# A nanobody against the biotin carboxyl carrier protein

The target is the biotin carboxyl carrier protein subunit of a bacterial acetyl-CoA carboxylase.

Target sequence: MEGETATVGGKSYTVQISGLAMTAAAPTPTPSGPAAPAAVEAGAGAVLAIMPGKIVRVMVKPGQQVKEGDPVCVLEAMKMENELHARQSGTVRAVHVKPGDDVEKDQVLVEIE

Starting nanobody, numbered sequentially like the target: QVKLEESGGGLVQAGGSLRLSCAASGRTSSIANDGWFRQTPGKERELVAAIRVRDGRTHYADSVKGRFTISRDNAKSTVYLQMNSLKPEDTAVYYCAALDNYYYNEYWGPGTQVTVSS

Here is the predicted structure of the unmutated complex.
Amino acid sequence: MEGETATVGGKSYTVQISGLAMTAAAPTPTPSGPAAPAAVEAGAGAVLAIMPGKIVRVMVKPGQQVKEGDPVCVLEAMKMENELHARQSGTVRAVHVKPGDDVEKDQVLVEIE
Amino acid sequence: QVKLEESGGGLVQAGGSLRLSCAASGRTSSIANDGWFRQTPGKERELVAAIRVRDGRTHYADSVKGRFTISRDNAKSTVYLQMNSLKPEDTAVYYCAALDNYYYNEYWGPGTQVTVSS
């Protein structure tokens, strides 16, 4: 269904393309800043956004050891804070988000290896 | 996987009541939030009510506050939406949804029609 004027994912896209980081480069020139955050390939232990929302807190740092089930970050979804948990033990490789960031479904938030 | 199935929809007169149920089956232990959404033709799904499994905290859309109540039977992994004082404007397909904070998935039921006649 989705063309240049159609809505995707339950929000209007005709006026706000910058909020869709997984979208290929914007059709119009952007300021000198990056057009969109680089997509990060999900690893087995990556923590992903369940649905579009906003990051409330990040509870881990690069280099930190975590265990399976540990809370990693908090995503606001369904108008509620949702703790996202590590699905494997390991070392935090990277943290790609900070409090206040808007995220999209399946966006990689934290890498654990 | 988690499978969700709604029941309890149907036709009701304005001012009446319905109770929707959403049964979750499969690997339900990591469901952290449940919600009810509704959608009318040509519009986006809108959140109606949500409940957090851990502590039972709820949220309601302004349009349904005081009329709708979400609840959850944790032993059965079943979520309910009690809809009272129904209005024609409540007519929609109602979907239950569940968020899994461990496998990072959202699950949706197939939807149940609620029709409120004047």

All structures and binding outcomes here are computed predictions, and none comes from an experiment.

## Round 1: Tyr102→Asn

Tyr102, in the nanobody's CDR3, lies against target Glu68 and Arg87, hydrogen-bonding to Glu68 and to the backbone of Arg87. With asparagine in its place, predicted binding is weaker. No reliable pose emerges, but the short amide probably cannot match the ring's reach or packing surface. The starting design remains the parent sequence.

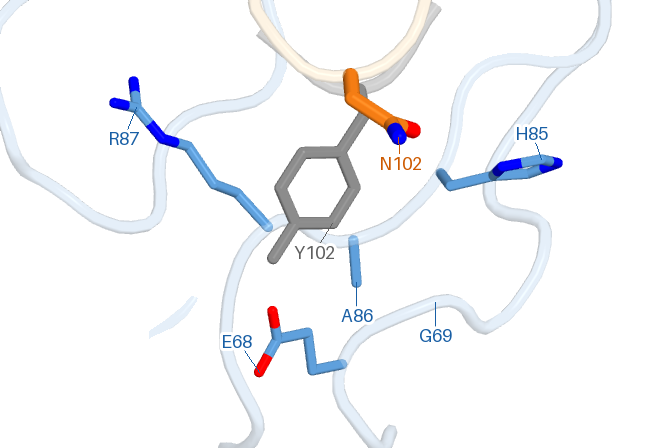
Tyr102→Asn near target Glu68 and Arg87, with the old side chain gray, the new one orange and target residues blue. Only one of the repeated predictions is pictured each time, with dashes for its possible hydrogen bonds; only those that persist from model to model count as bonds in the text.

## Round 2: Tyr102→Lys

Lysine now replaces the tyrosine that spans target Glu68 and Arg87. The result is a large predicted loss, and the complex cannot be modelled with confidence. Lysine could in principle pair with Glu68, but it lacks a flat face and may be repelled by Arg87.

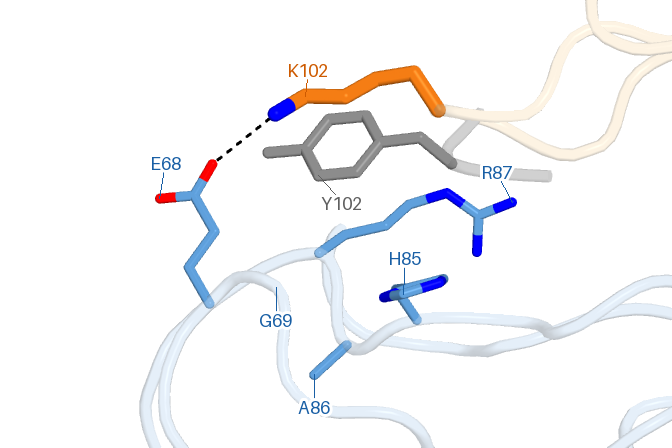
Tyr102→Lys beside target Glu68 and Arg87.

## Round 3: Leu99→Gly

Nanobody Leu99, in CDR3, rests on a hydrophobic patch formed by target Ile50, Met51 and Met78. Computed binding goes down sharply. The variant's placement is uncertain, though removing the side chain plausibly leaves that patch uncovered and loosens the loop.

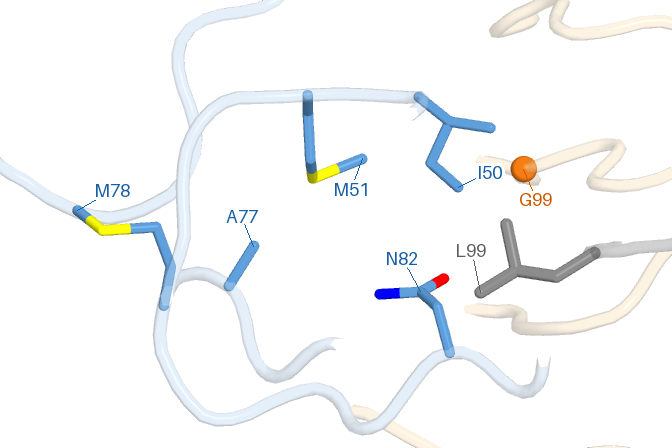
Leu99→Gly facing target Ile50, Met51 and Met78.

## Round 4: Tyr102→Gln

This replacement puts glutamine where the nanobody's tyrosine meets target Glu68 and Arg87. The variant is predicted to bind worse and has no dependable pose. Glutamine reaches farther than asparagine, so the shared result suggests that a polar tip cannot stand in for the ring.

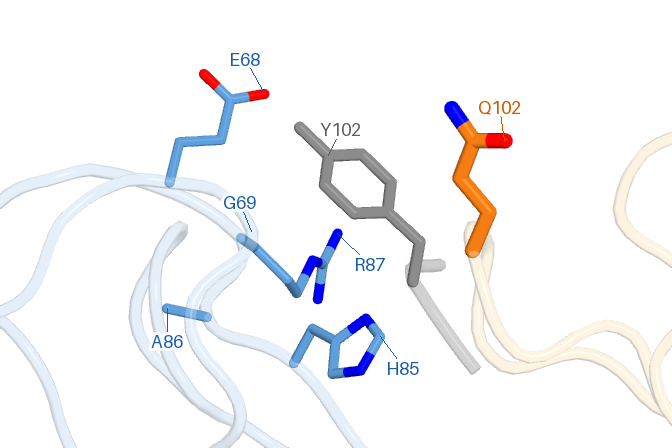
Tyr102→Gln next to target Glu68, His85 and Arg87.

## Round 5: Tyr104→Arg

Tyr104 of CDR3 sits against target Val47, Leu48 and Arg87 and hydrogen-bonds to the backbone of His85. With arginine, the modelled interaction gets much weaker. The new contacts cannot be read reliably, but a positive charge seems a poor match for hydrophobic residues bordered by another arginine.

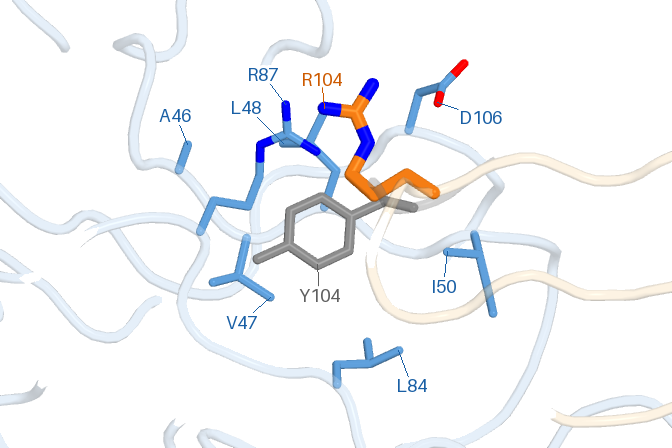
Tyr104→Arg among target Val47, Leu48 and Arg87.

## Round 6: Tyr102→Thr

Threonine keeps a hydroxyl at the nanobody position that contacts target Glu68 and Arg87. It brings a predicted loss, with the binding geometry unresolved. Its hydroxyl sits close to the backbone, probably too far from Glu68, and it offers Arg87 little surface.

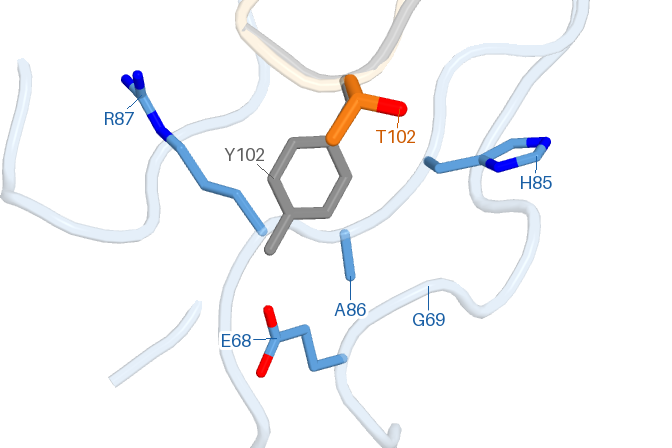
Tyr102→Thr, overlaid on the parent's pose, near target Glu68 and Arg87.

## Round 7: Asn101→Ile

Asn101 of CDR3 touches Glu83 and Leu84 on a target strand. It hydrogen-bonds to the Glu83 backbone, while its own backbone pairs with that of His85. Predicted binding is far weaker with isoleucine. No trustworthy pose shows why, but a bulky, branched side chain may obstruct the close approach of the backbones.

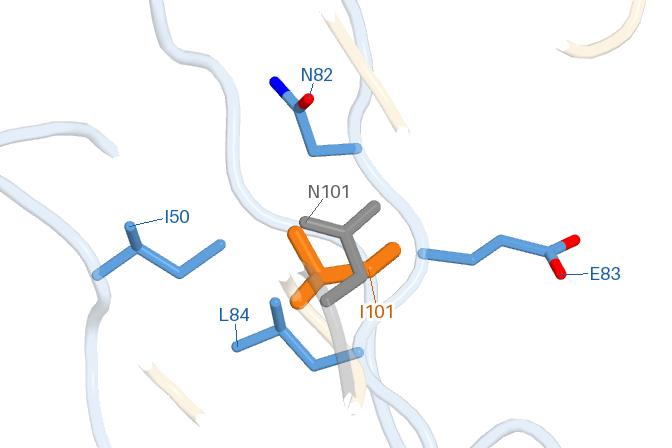
Asn101→Ile, overlaid on the parent's pose, by target Glu83 and Leu84.

## Round 8: Asn33→Ser

Asn33, in the nanobody's CDR1, hydrogen-bonds to target Asn82. Serine gives a large predicted gain, and this variant becomes the parent sequence. Ser33 bonds to the same partner, so the contacts alone do not explain the improvement. The smaller side chain may make the bond with less crowding.

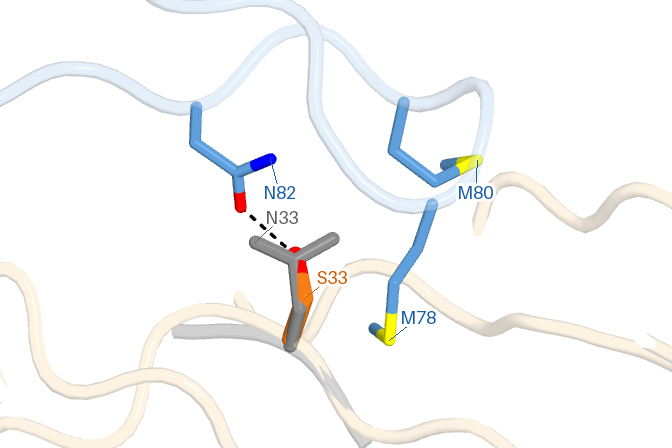
Asn33→Ser near target Met78, Met80 and Asn82.

## Round 9: Ala50→Ile

In the new parent sequence, Ala50 of CDR2 is in contact with target Met78 and Met80. Computed binding goes down steeply with isoleucine, and no convincing pose is found. The methionines are hydrophobic partners, but alanine probably already fills the available room.

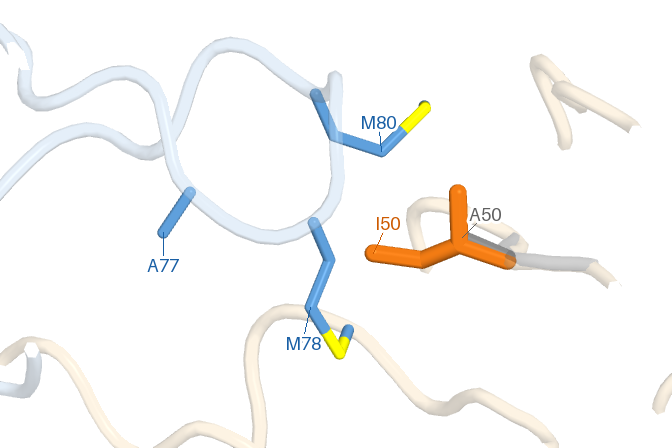
Ala50→Ile, overlaid on the parent's pose, against target Met78 and Met80.

## Round 10: Glu106→Asp

Nanobody Glu106, in CDR3, lies against target Lys105 and forms a salt bridge with it. The aspartate variant is predicted to bind better and is carried forward.

Asp106 keeps both the packing and the salt bridge. Nanobody Asn105 also gains a hydrogen bond to target Lys105, and nanobody Tyr104 gains one to the backbone of target Arg87. The shorter acid may let this stretch of the loop settle closer while preserving the charge pair.

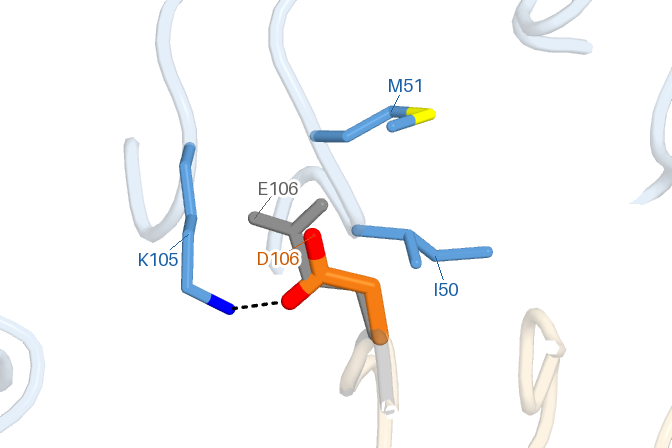
Glu106→Asp near target Lys105, Ile50 and Met51, with the old binder overlaid on the new pose.

## Round 11: Asn101→Gly

In the current parent sequence, Asn101 touches target Leu84, bonds to the Glu83 backbone and pairs backbone to backbone with His85. With glycine, the modelled interaction gets stronger, making this the new parent sequence.

Gly101 retains only the His85 pairing, and nanobody Tyr104 loses its bond to the target's Arg87 backbone. A predicted gain despite lost contacts suggests that an easy backbone fit matters more here than a side chain does, which would also account for the isoleucine result.

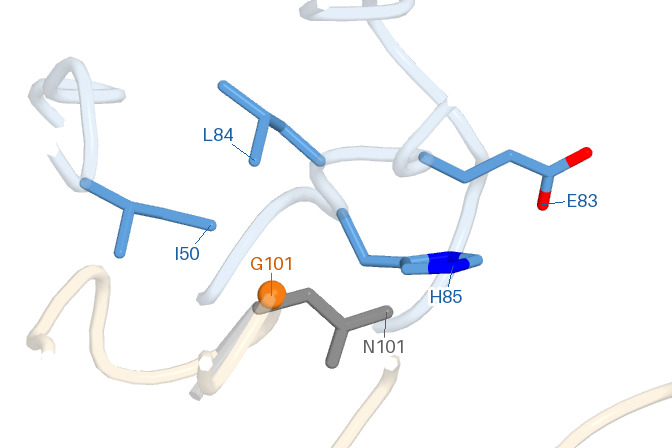
Asn101→Gly alongside target Glu83, Leu84 and His85.

## Round 12: Gly35→Leu

Gly35 of the nanobody's CDR1 only grazes target Met78. Predicted binding is weaker with leucine. Leu35 does pack against Met78, but nanobody Leu99 loses its contact with that residue, and nanobody Arg57 loses its contact with target Met80. The added bulk appears to displace useful packing, so Gly35 stays.

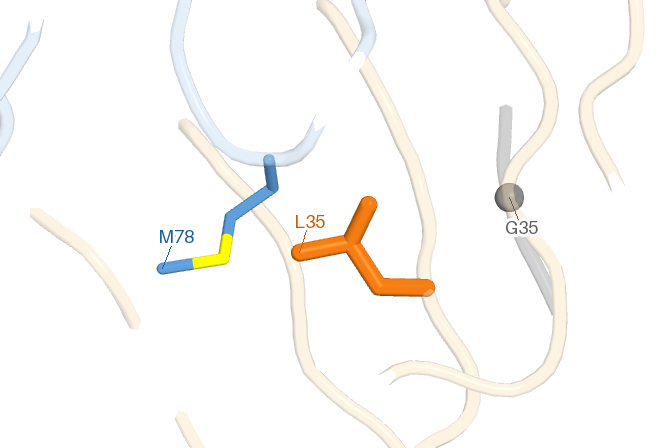
Gly35→Leu facing target Met78.

## Round 13: Asp106→Trp

Nanobody Asp106 forms the salt bridge to target Lys105. Replacing it with tryptophan causes a large predicted loss. The ring finds target Ile50 and Met51, but the salt bridge is gone. Hydrophobic contact apparently cannot make up for the charge pair that both glutamate and aspartate provide.

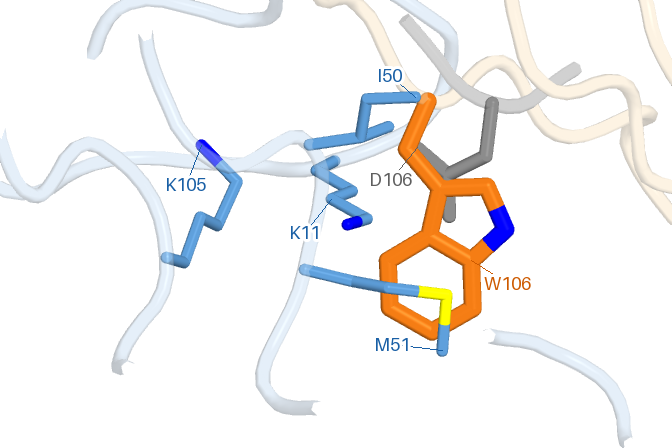
Asp106→Trp near target Ile50, Met51 and Lys105.

## Round 14: Gly101→Asp

Nanobody Gly101 meets the target through its backbone hydrogen bond with His85. The aspartate variant is predicted to bind much worse.

Asp101 loses that bond and merely brushes target Ile50, Glu83 and His85. Elsewhere, nanobody Arg52 gains contact with target Met80 and Tyr104 regains its bond to the Arg87 backbone, while Tyr103 comes away from Arg87. A negative side chain near target Glu83 may push the loop off the strand.

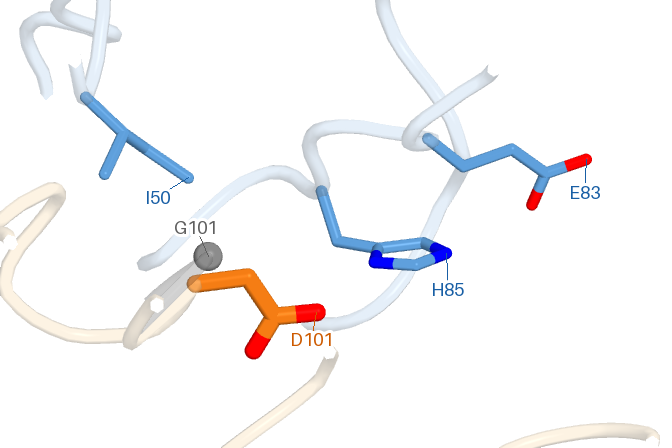
Gly101→Asp by target Ile50, Glu83 and His85, with the old binder overlaid on the new pose.

## Round 15: Tyr102→Pro

Nanobody Tyr102 still hydrogen-bonds to target Glu68 and lies against both Glu68 and Arg87. With proline, computed binding goes down a long way and the pose is unreliable. Besides removing the aromatic ring and hydroxyl, proline restricts the backbone, which could disturb the neighboring Gly101 pairing with target His85.

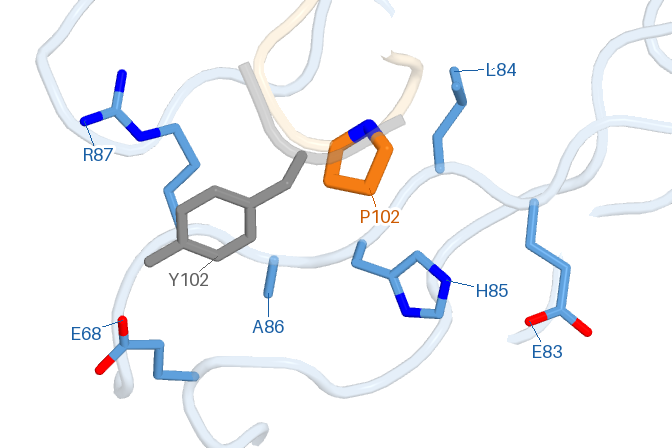
Tyr102→Pro, overlaid on the parent's pose, near target Glu68, His85 and Arg87.

## Round 16: Asn105→Lys

Asn105 of CDR3 hydrogen-bonds to the target's Lys105. Predicted binding is essentially unchanged, and the parent sequence is kept. The nanobody's new lysine gives up that bond and makes only slight contact with target Ile50, suggesting that the bond contributes little.

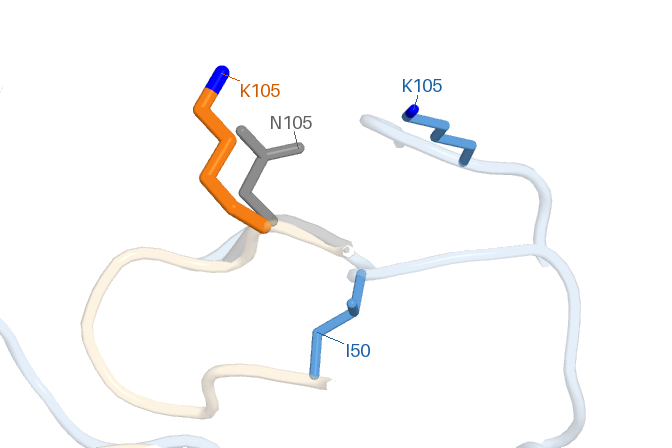
Asn105→Lys near target Ile50 and Lys105.

## Round 17: Tyr103→Arg

Tyr103 of CDR3 leans on target Arg87. With arginine, the modelled interaction stays about the same, so the replacement is not adopted. Arg103 has little contact with Arg87 and may simply turn toward solvent. This tyrosine seems much less important than those on either side of it.

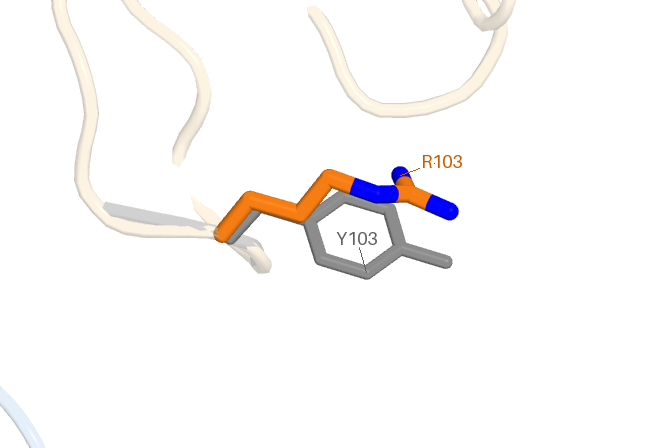
Tyr103→Arg, with the old binder overlaid on the new pose and no target residue close enough to draw.

## Round 18: Asp100→Gly

Asp100 of CDR3 makes only glancing contact with target Ile50. Glycine produces a large predicted loss and leaves no credible pose. So little direct contact cannot explain the result. The aspartate may help hold CDR3 in shape, or glycine next to Gly101 may make the loop too flexible.

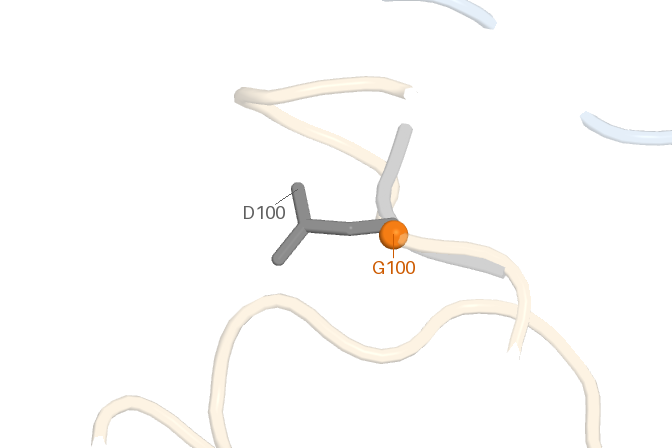
Asp100→Gly, overlaid on the parent's pose, with no target residue close enough to draw.

## Round 19: Asn105→Met

Methionine replaces the nanobody asparagine that hydrogen-bonds to target Lys105. Computed binding holds about level, and the parent sequence stands. Met105 loses the bond and only skims target Ile50. Like the lysine variant, it points to a tolerant position at the edge of the interface.

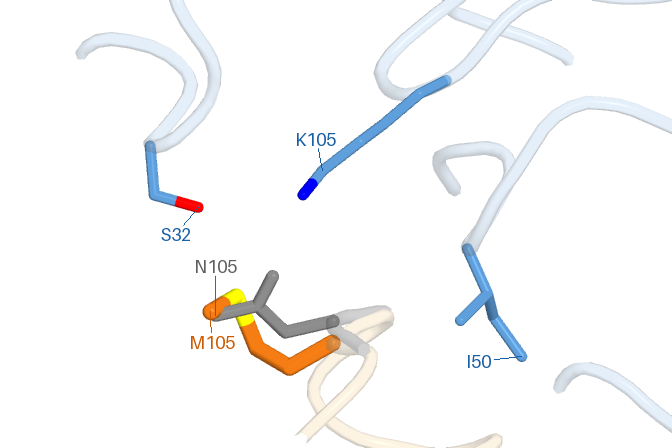
Asn105→Met near target Ile50 and Lys105.

## What the predictions favor

The best design carries Asn33→Ser + Asn101→Gly + Glu106→Asp. It is predicted to bind far better than the starting nanobody, and its interface is modelled with confidence.

Final sequence: QVKLEESGGGLVQAGGSLRLSCAASGRTSSIASDGWFRQTPGKERELVAAIRVRDGRTHYADSVKGRFTISRDNAKSTVYLQMNSLKPEDTAVYYCAALDGYYYNDYWGPGTQVTVSS

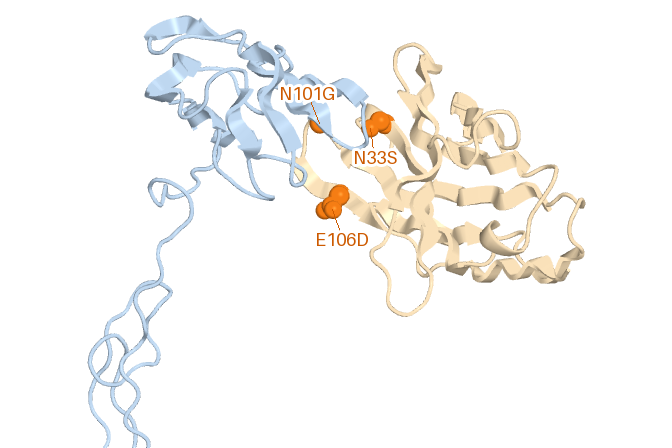
The whole final complex, with the target pale blue, the nanobody pale orange and the side chains that differ from the start as orange spheres.

Around target Met78, the predictions favor close hydrophobic packing without extra bulk. Nanobody Leu99 covers target Ile50, Met51, Ala77 and Met78, while nanobody positions 35 and 50 do better as glycine and alanine than with the larger residues tried. Nanobody Phe37, Leu47, Arg52, Arg57 and His59 also meet the target's stretch from Met78 to Glu81, though their importance is untested.

Along the target's strand, small residues are favored: serine at nanobody position 33 to bond with Asn82, and glycine at 101 for backbone pairing with His85. Around target Arg87, the preference is for tyrosines, with Tyr102 reaching Glu68 and Tyr104 covering Val47 and Leu48. Target Lys105 calls for an acid at nanobody position 106, preferably aspartate.

Nanobody positions 103 and 105 tolerate the replacements tried. The predictions argue against stripping the side chain from Leu99 or Asp100, putting branched bulk or negative charge at 101, trading Tyr102 or Tyr104 for a nonaromatic residue, and giving up the salt bridge at 106 for hydrophobic contact.